Interviewer: Which surface of thioredoxin does this nanobody cover?

Designer: A largely hydrophobic stretch of strand, together with the neighbouring helices and loops. Every structure and binding outcome here is a computed prediction rather than a measurement.

Interviewer: The target sequence is: MSTQNLTAADFESTITGEGITLVDFWASWCGPCRMFAPVYEAASEKHPDIVFGKIDTEAEQQLSAAAGITSIPTLMAFRDGILVFSQPGALPAAALEQVITAVRGLDMDDVRAKVATAQPADA

The starting nanobody, numbered sequentially rather than by an antibody scheme, is: EVQLVESGGGLVQPGGSLTLSCAASGFTVDDRPMAWYRQAPGKKRELVAGIFLFGIPLYMDSVKGRFTISRDNAKNSVYLQMNSLRAEDTAVYYCATVSAGGYGVAEEQIDLWGQGTLVTVSS

Co-folded model of the target and the binder:
Amino acid sequence: MSTQNLTAADFESTITGEGITLVDFWASWCGPCRMFAPVYEAASEKHPDIVFGKIDTEAEQQLSAAAGITSIPTLMAFRDGILVFSQPGALPAAALEQVITAVRGLDMDDVRAKVATAQPADA
Amino acid sequence: EVQLVESGGGLVQPGGSLTLSCAASGFTVDDRPMAWYRQAPGKKRELVAGIFLFGIPLYMDSVKGRFTISRDNAKNSVYLQMNSLRAEDTAVYYCATVSAGGYGVAEEQIDLWGQGTLVTVSS
């Protein structure tokens, strides 16, 4: 699978679905983003079950600000609608694979329980 | 008051092993990302390994396969198991964390540093 460009129109529906979604926040003027892009694209071909999204922060300034992006590139990982990883900086291929492997290995019952405890009942 | 106290540093021969410990107080180690940084003489402080929410680890390429980060919630501690040590691993090692609700461990996100523990790898 190749990467897909996300915008404000489809970002939330993409990240809230079941499964794993990665999001690369980038911009064309950003040197480290250009170095990360081929790493991210190659990973998308190896993991067809994962959504590899990209957000152009120049085109989606309000979305990027709402997501709390203060530096680029930033990689976020969502699993089953829960943000489970966010790290600024370009990752080498081995580190990106480490993150993917760890996200696949999460015990999502534990993750959901921890989220519920940290947010005591919606009052 | 929140505190991080590192221990376990010392003098070790090349090829040897050490375990660093970071005891946390004032917060629970599974509530936020934790990281190990190091600073060699005359060098910038650099990320060594991180352990993120839900237990996701990340290692810098220079230590991958040799170092293991782990967390023990019962002892409210984070560990760095260092194996196959080399002279270039000589540094002061710092435990670090972010404010509650943080997701990443980039240096600009770090809110609290320990005092450091010295590791010297020498014949």

How do they meet?

Designer: In the binder's CDR2, F52 rests on target F85 and Q87, F54 sits among target V84, V111, K114 and V115, and I56 meets target V84, F85, A102 and L106. Binder L58 touches target A95, while binder Y59 and framework K64 reach target Q98. CDR3 lies along target L83, Q87 and P88, and D30 in CDR1 forms a salt bridge with target K114. Each design is compared with its parent, the best design so far.

Interviewer: Tell me whether V105→Y gains or loses affinity.

Designer: It loses predicted affinity. In the parent, this CDR3 valine hydrogen-bonds through its backbone to target Q87, whereas the tyrosine design has no reliable placement. Tyrosine offers the same backbone, so its bulk may be the difficulty.

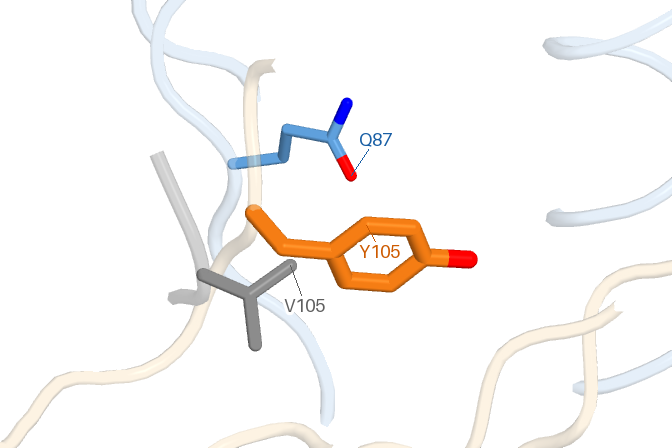
Binder V105→Y beside target Q87, with the old side chain gray, the new one orange and the target blue. The close-ups each come from a single predicted structure, whose polar contacts are dashed; only those that persist from model to model count as bonds in the text.

Interviewer: Does A106→Y improve binding?

Designer: No, it makes predicted binding worse. This CDR3 alanine lies against target P88, and with tyrosine the docking becomes uncertain. A space that suits a methyl group may not admit an aromatic ring.

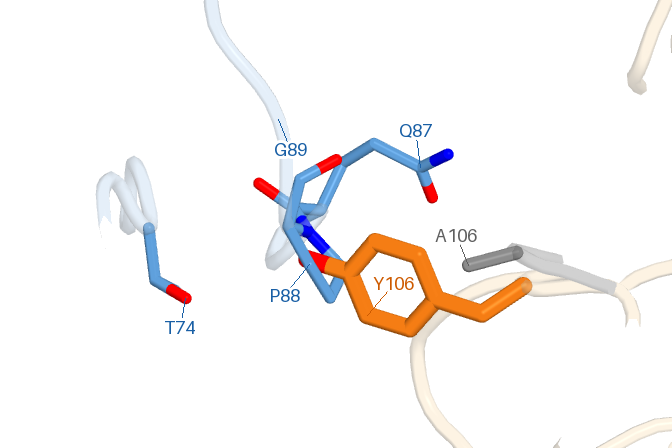
Binder A106→Y, laid onto the parent's pose, near target T74, Q87, P88 and G89.

Interviewer: Might Y103→V make this a weaker binder?

Designer: Not weaker, just about equivalent in the prediction. The CDR3 tyrosine contacts target L83. Valine keeps that contact and adds target S86, while binder F54 picks up target I82. A smaller nonpolar side chain apparently suffices, but with no clear gain the parent keeps tyrosine.

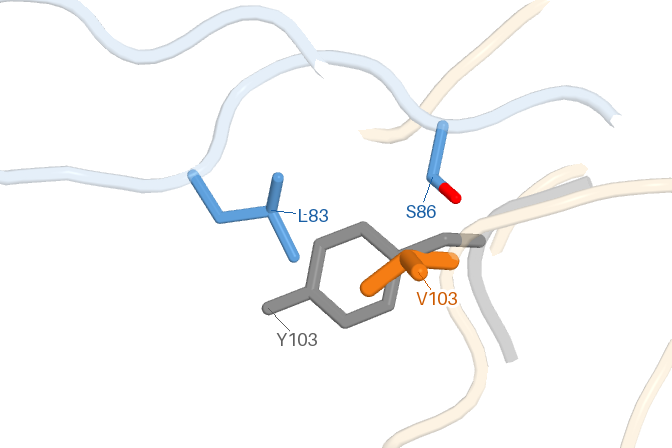
Binder Y103→V beside target L83 and S86.

Interviewer: Is F54→W + E108→K an improvement or a regression?

Designer: A predicted regression. In the parent, F54 fills the patch around target V84, V111 and V115, and E108 in CDR3 grazes target S71 and P88. The new design cannot be placed with confidence. The larger ring, the charge reversal or both could be responsible.

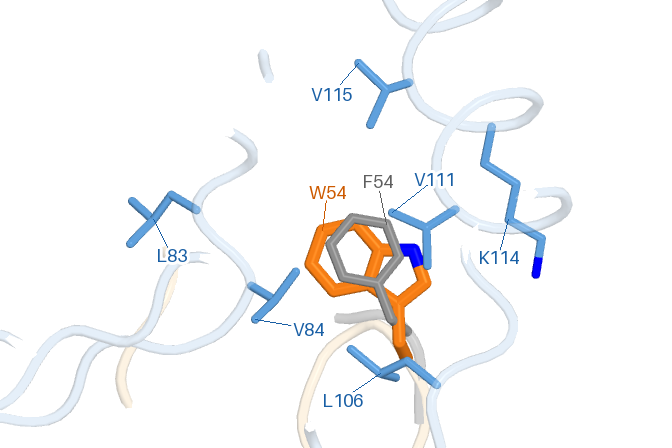
Binder F54→W among target V84, L106, V111, K114 and V115.

Interviewer: What consequence does F54→D + A106→K have for binding?

Designer: Predicted binding becomes far weaker, and no dependable pose emerges. Aspartate would put a charge among the target valines that surround the phenylalanine, and lysine would put a long, charged chain where alanine meets target P88. Burying a charge without a partner is costly, though I cannot divide the blame.

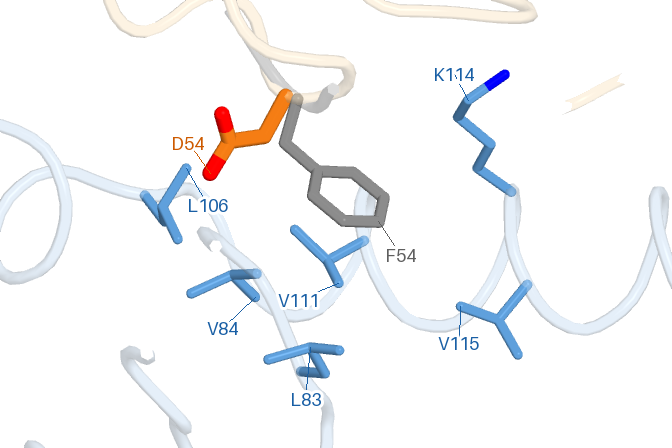
Binder F54→D, laid onto the parent's pose, among target V84, V111, K114 and V115.

Interviewer: Does L58→Q + A106→L gain or lose affinity?

Designer: It is predicted to lose a great deal. The parent's L58 and A106 make nonpolar contacts with target A95 and P88, respectively, and their replacements leave the arrangement unresolved. Added polarity in CDR2 or added bulk in CDR3 could each disturb the fit.

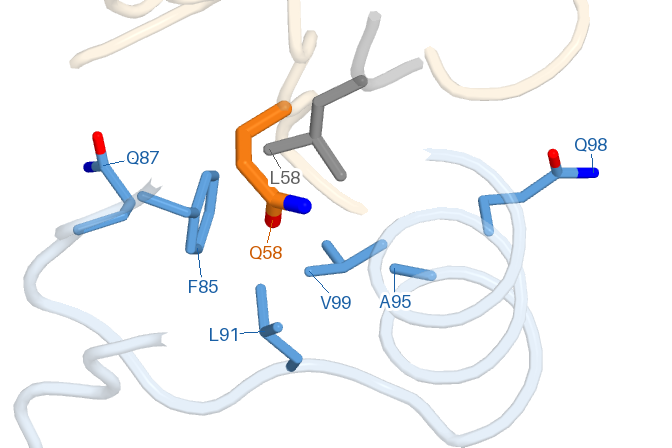
Binder L58→Q near target L91, A95, Q98 and V99.

Interviewer: Does F52→I + L58→V improve binding?

Designer: No, computed binding is far worse. The parent's F52 lies against target F85 and Q87, and its L58 against target A95, but this design has no trustworthy pose. Both replacements are still hydrophobic, though smaller and branched nearer the backbone, which suggests that shape matters here.

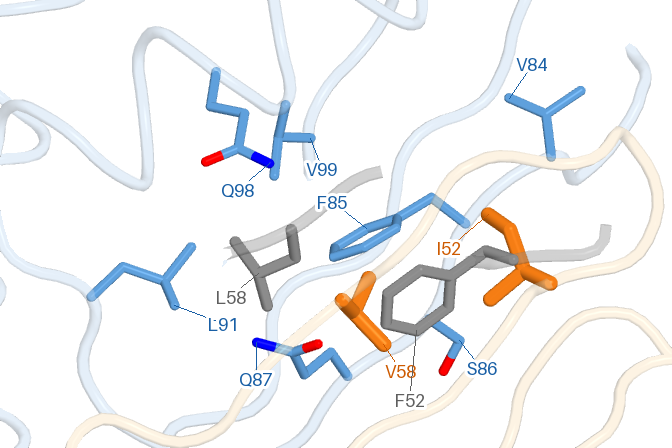
Binder F52→I + L58→V near target F85, Q87, L91 and Q98.

Interviewer: I wonder whether A106→H makes it a weaker binder.

Designer: Yes, it is predicted to be weaker. The alanine's contact with target P88 gives way to an uncertain placement, as it does with tyrosine. Those single mutations together suggest there is little room for a ring.

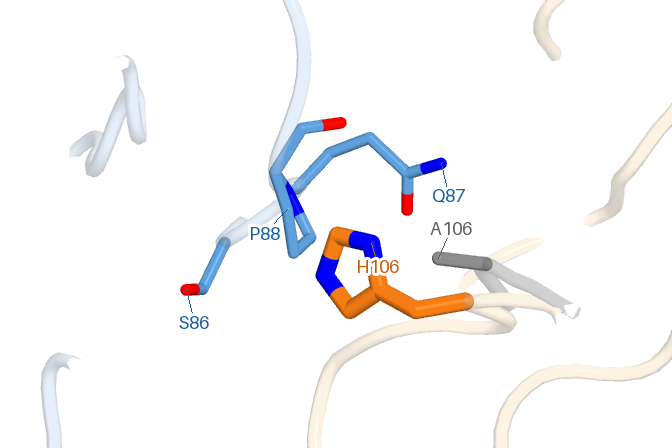
Binder A106→H, laid onto the parent's pose, beside target S86, Q87 and P88.

Interviewer: Is D30→S + F54→R an improvement or a regression over the parent?

Designer: A large predicted regression, with no settled binding geometry. Serine removes the charge that pairs with target K114, while arginine brings positive charge toward that lysine and the target valines that surround the parent's phenylalanine. Either mutation could contribute.

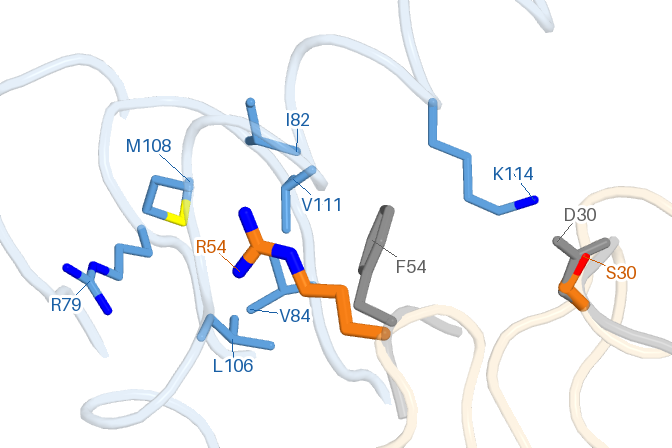
Binder D30→S + F54→R, laid onto the parent's pose, near target V84, L106, V111 and K114.

Interviewer: What does G102→S + D111→A do to binding?

Designer: Predicted binding becomes stronger, and this design becomes the parent. Neither CDR3 position holds a steady contact with the target, before or after. Elsewhere, binder L58 gains contact with target Q87 and L91, and binder Y59 settles against target Q98. Replacing a flexible glycine or removing a charge might alter the loop's preferred shape, but the contacts do not establish a cause.

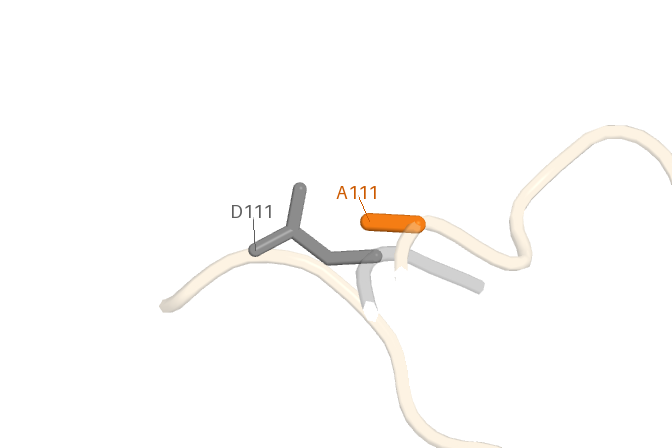
Binder D111→A, with no target residue close enough to be drawn.

Interviewer: Tell me whether F52→N gains or loses affinity.

Designer: It gains predicted affinity, so the asparagine is carried forward. The ring's packing against target F85 and Q87 is exchanged for a hydrogen bond to the backbone of target V84. Binder K64 gains contact with target A94 and Q98, while binder L58 leaves target A95. An amide can satisfy an exposed backbone group on a strand, which may repay the lost packing.

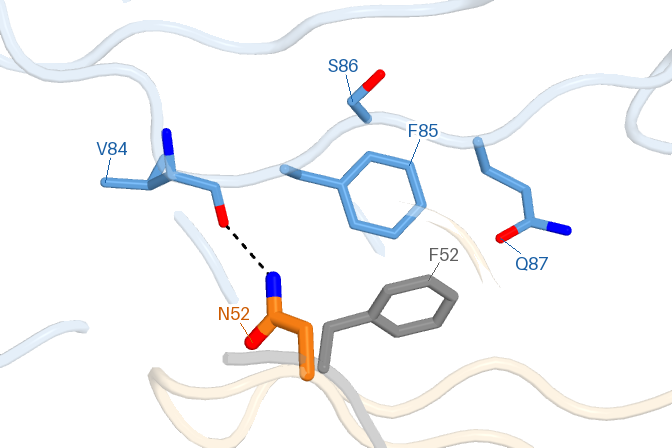
Binder F52→N beside target V84, F85, S86 and Q87.

Interviewer: Does L53→Y + F54→I improve binding?

Designer: No, it worsens the modelled binding. Position 53 in CDR2 touches target K114 as either leucine or tyrosine. At binder position 54, isoleucine keeps target V84 and V111 and adds target L106, but loses target K114 and V115. It may span the patch less well than phenylalanine, although the tyrosine could also carry a cost.

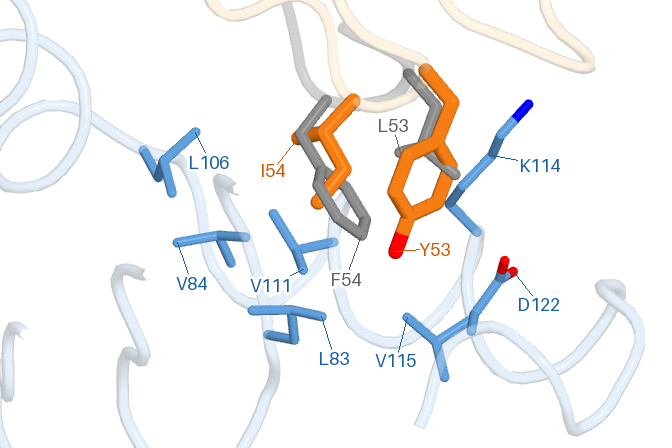
Binder L53→Y + F54→I among target V84, L106, V111, K114 and V115.

Interviewer: Could you tell me if D31→Y weakens the binder?

Designer: Yes, predicted binding is far weaker. This CDR1 aspartate has no persistent contact with the target, yet with tyrosine the complex loses its well-defined pose. The contacts do not explain why.

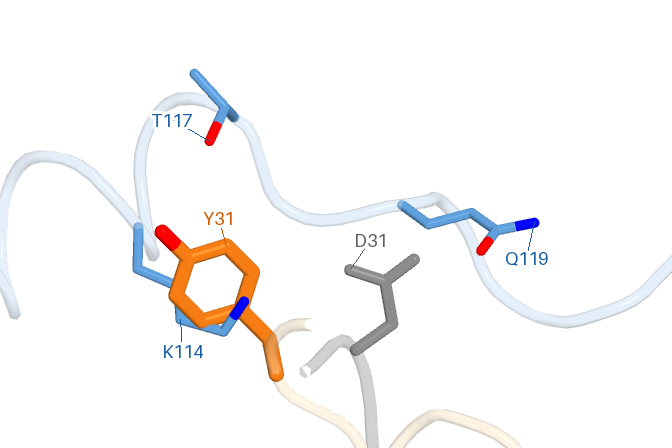
Binder D31→Y, laid onto the parent's pose, near target K114, T117 and Q119.

Interviewer: Is N52→F + P57→K an improvement or a regression?

Designer: A large predicted improvement, making this the parent. Restored F52 trades the hydrogen bond to target V84 for packing against target F85 and Q87. Also in CDR2, P57 has a backbone hydrogen bond to target Q98, which K57 only brushes. However, binder L58 now meets target A95 and Q98, and the backbone of binder Y59 bonds to that glutamine. Binder D30 and L53 lose their hold on target K114.

This design differs from the earlier G102→S + D111→A parent only by P57→K, so that mutation appears to help when F52 is present. Perhaps releasing proline's backbone constraint lets CDR2 sit better.

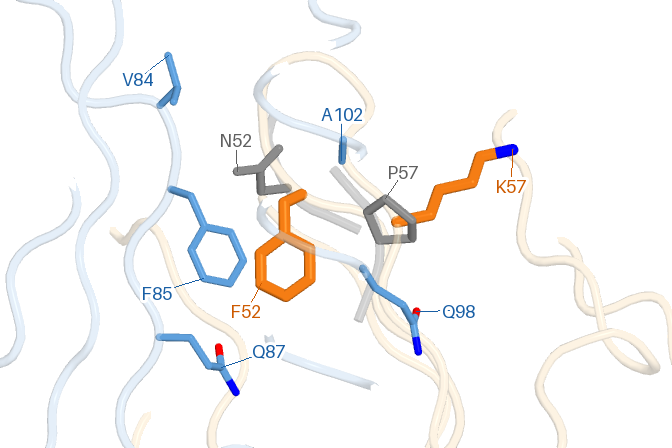
Binder N52→F + P57→K near target V84, F85, Q87, Q98 and A102.

Interviewer: What consequence does Y103→S have?

Designer: Predicted binding becomes weaker. The parent's tyrosine rests against target L83 and S86, whereas serine only skims S86. Since valine is tolerated in the starting design, the position seems to need nonpolar surface more than an aromatic ring.

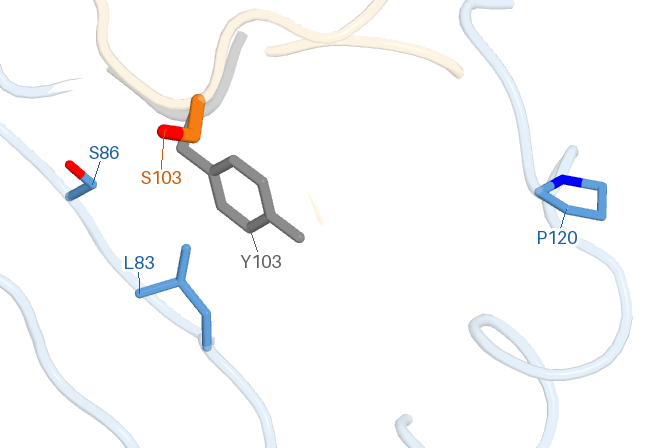
Binder Y103→S near target L83, S86 and P120.

Interviewer: Does G101→L gain or lose affinity?

Designer: Its predicted affinity falls sharply. This CDR3 glycine lightly touches target A121, while leucine finds no stable partner. Binder D30 regains its salt bridge with target K114, but that does not rescue the design. The loop may need glycine's small size or backbone freedom.

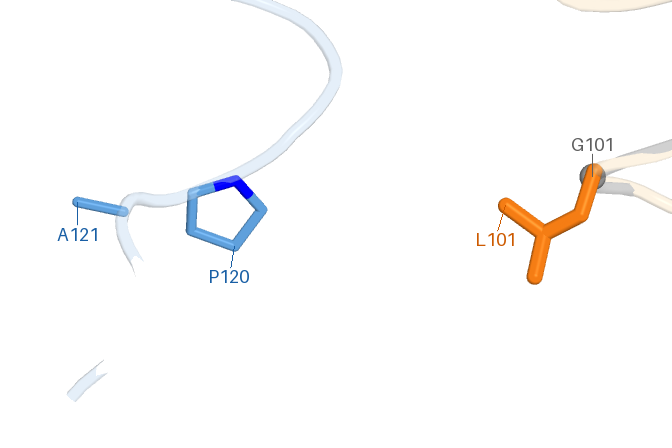
Binder G101→L near target P120 and A121.

Interviewer: Which design comes out best overall?

Designer: The one carrying P57→K + G102→S + D111→A, predicted to bind far better than the start, with a confidently modelled interface. Its sequence is: EVQLVESGGGLVQPGGSLTLSCAASGFTVDDRPMAWYRQAPGKKRELVAGIFLFGIKLYMDSVKGRFTISRDNAKNSVYLQMNSLRAEDTAVYYCATVSAGSYGVAEEQIALWGQGTLVTVSS

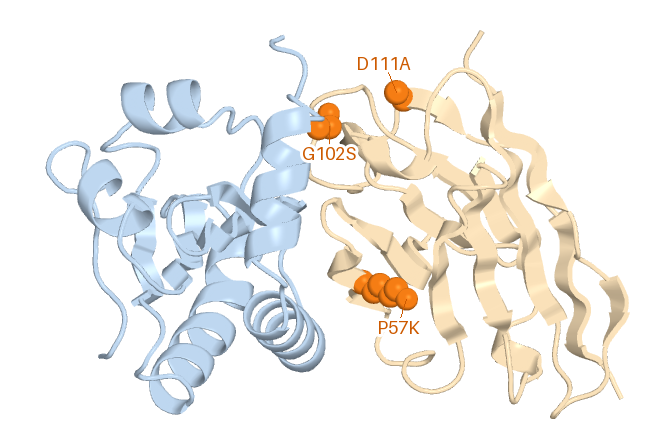
The whole final complex, with the target pale blue, the binder pale orange and the side chains that differ from the start as orange spheres.

Interviewer: So what does this target want from a binder?

Designer: The predictions favor a hydrophobic CDR2 face, with F52 against target F85 and Q87, F54 among the target valines and K114, I56 against target F85, A102 and L106, and L58 against target A95 and Q98. Asparagine is also favored at binder position 52 while P57 is present. Target Q98 further engages the backbone of binder Y59 and framework K64.

They also favor CDR3 lying close along the target strand. Binder G104 and V105 make backbone hydrogen bonds to target S86 and Q87, binder A106 and Q109 meet target P88, and binder E108 hydrogen-bonds to target S71. The preferred binder has a small side chain at 106, some nonpolar bulk at 103 and glycine at 101.

They disfavor rings at binder positions 105 and 106 and tyrosine at 31. Every design replacing binder F54 or L58 also fares worse, though always with another mutation alongside. The retained mutations make little direct contact, so the predictions favor keeping the hydrophobic contacts and adjusting the loop residues around them.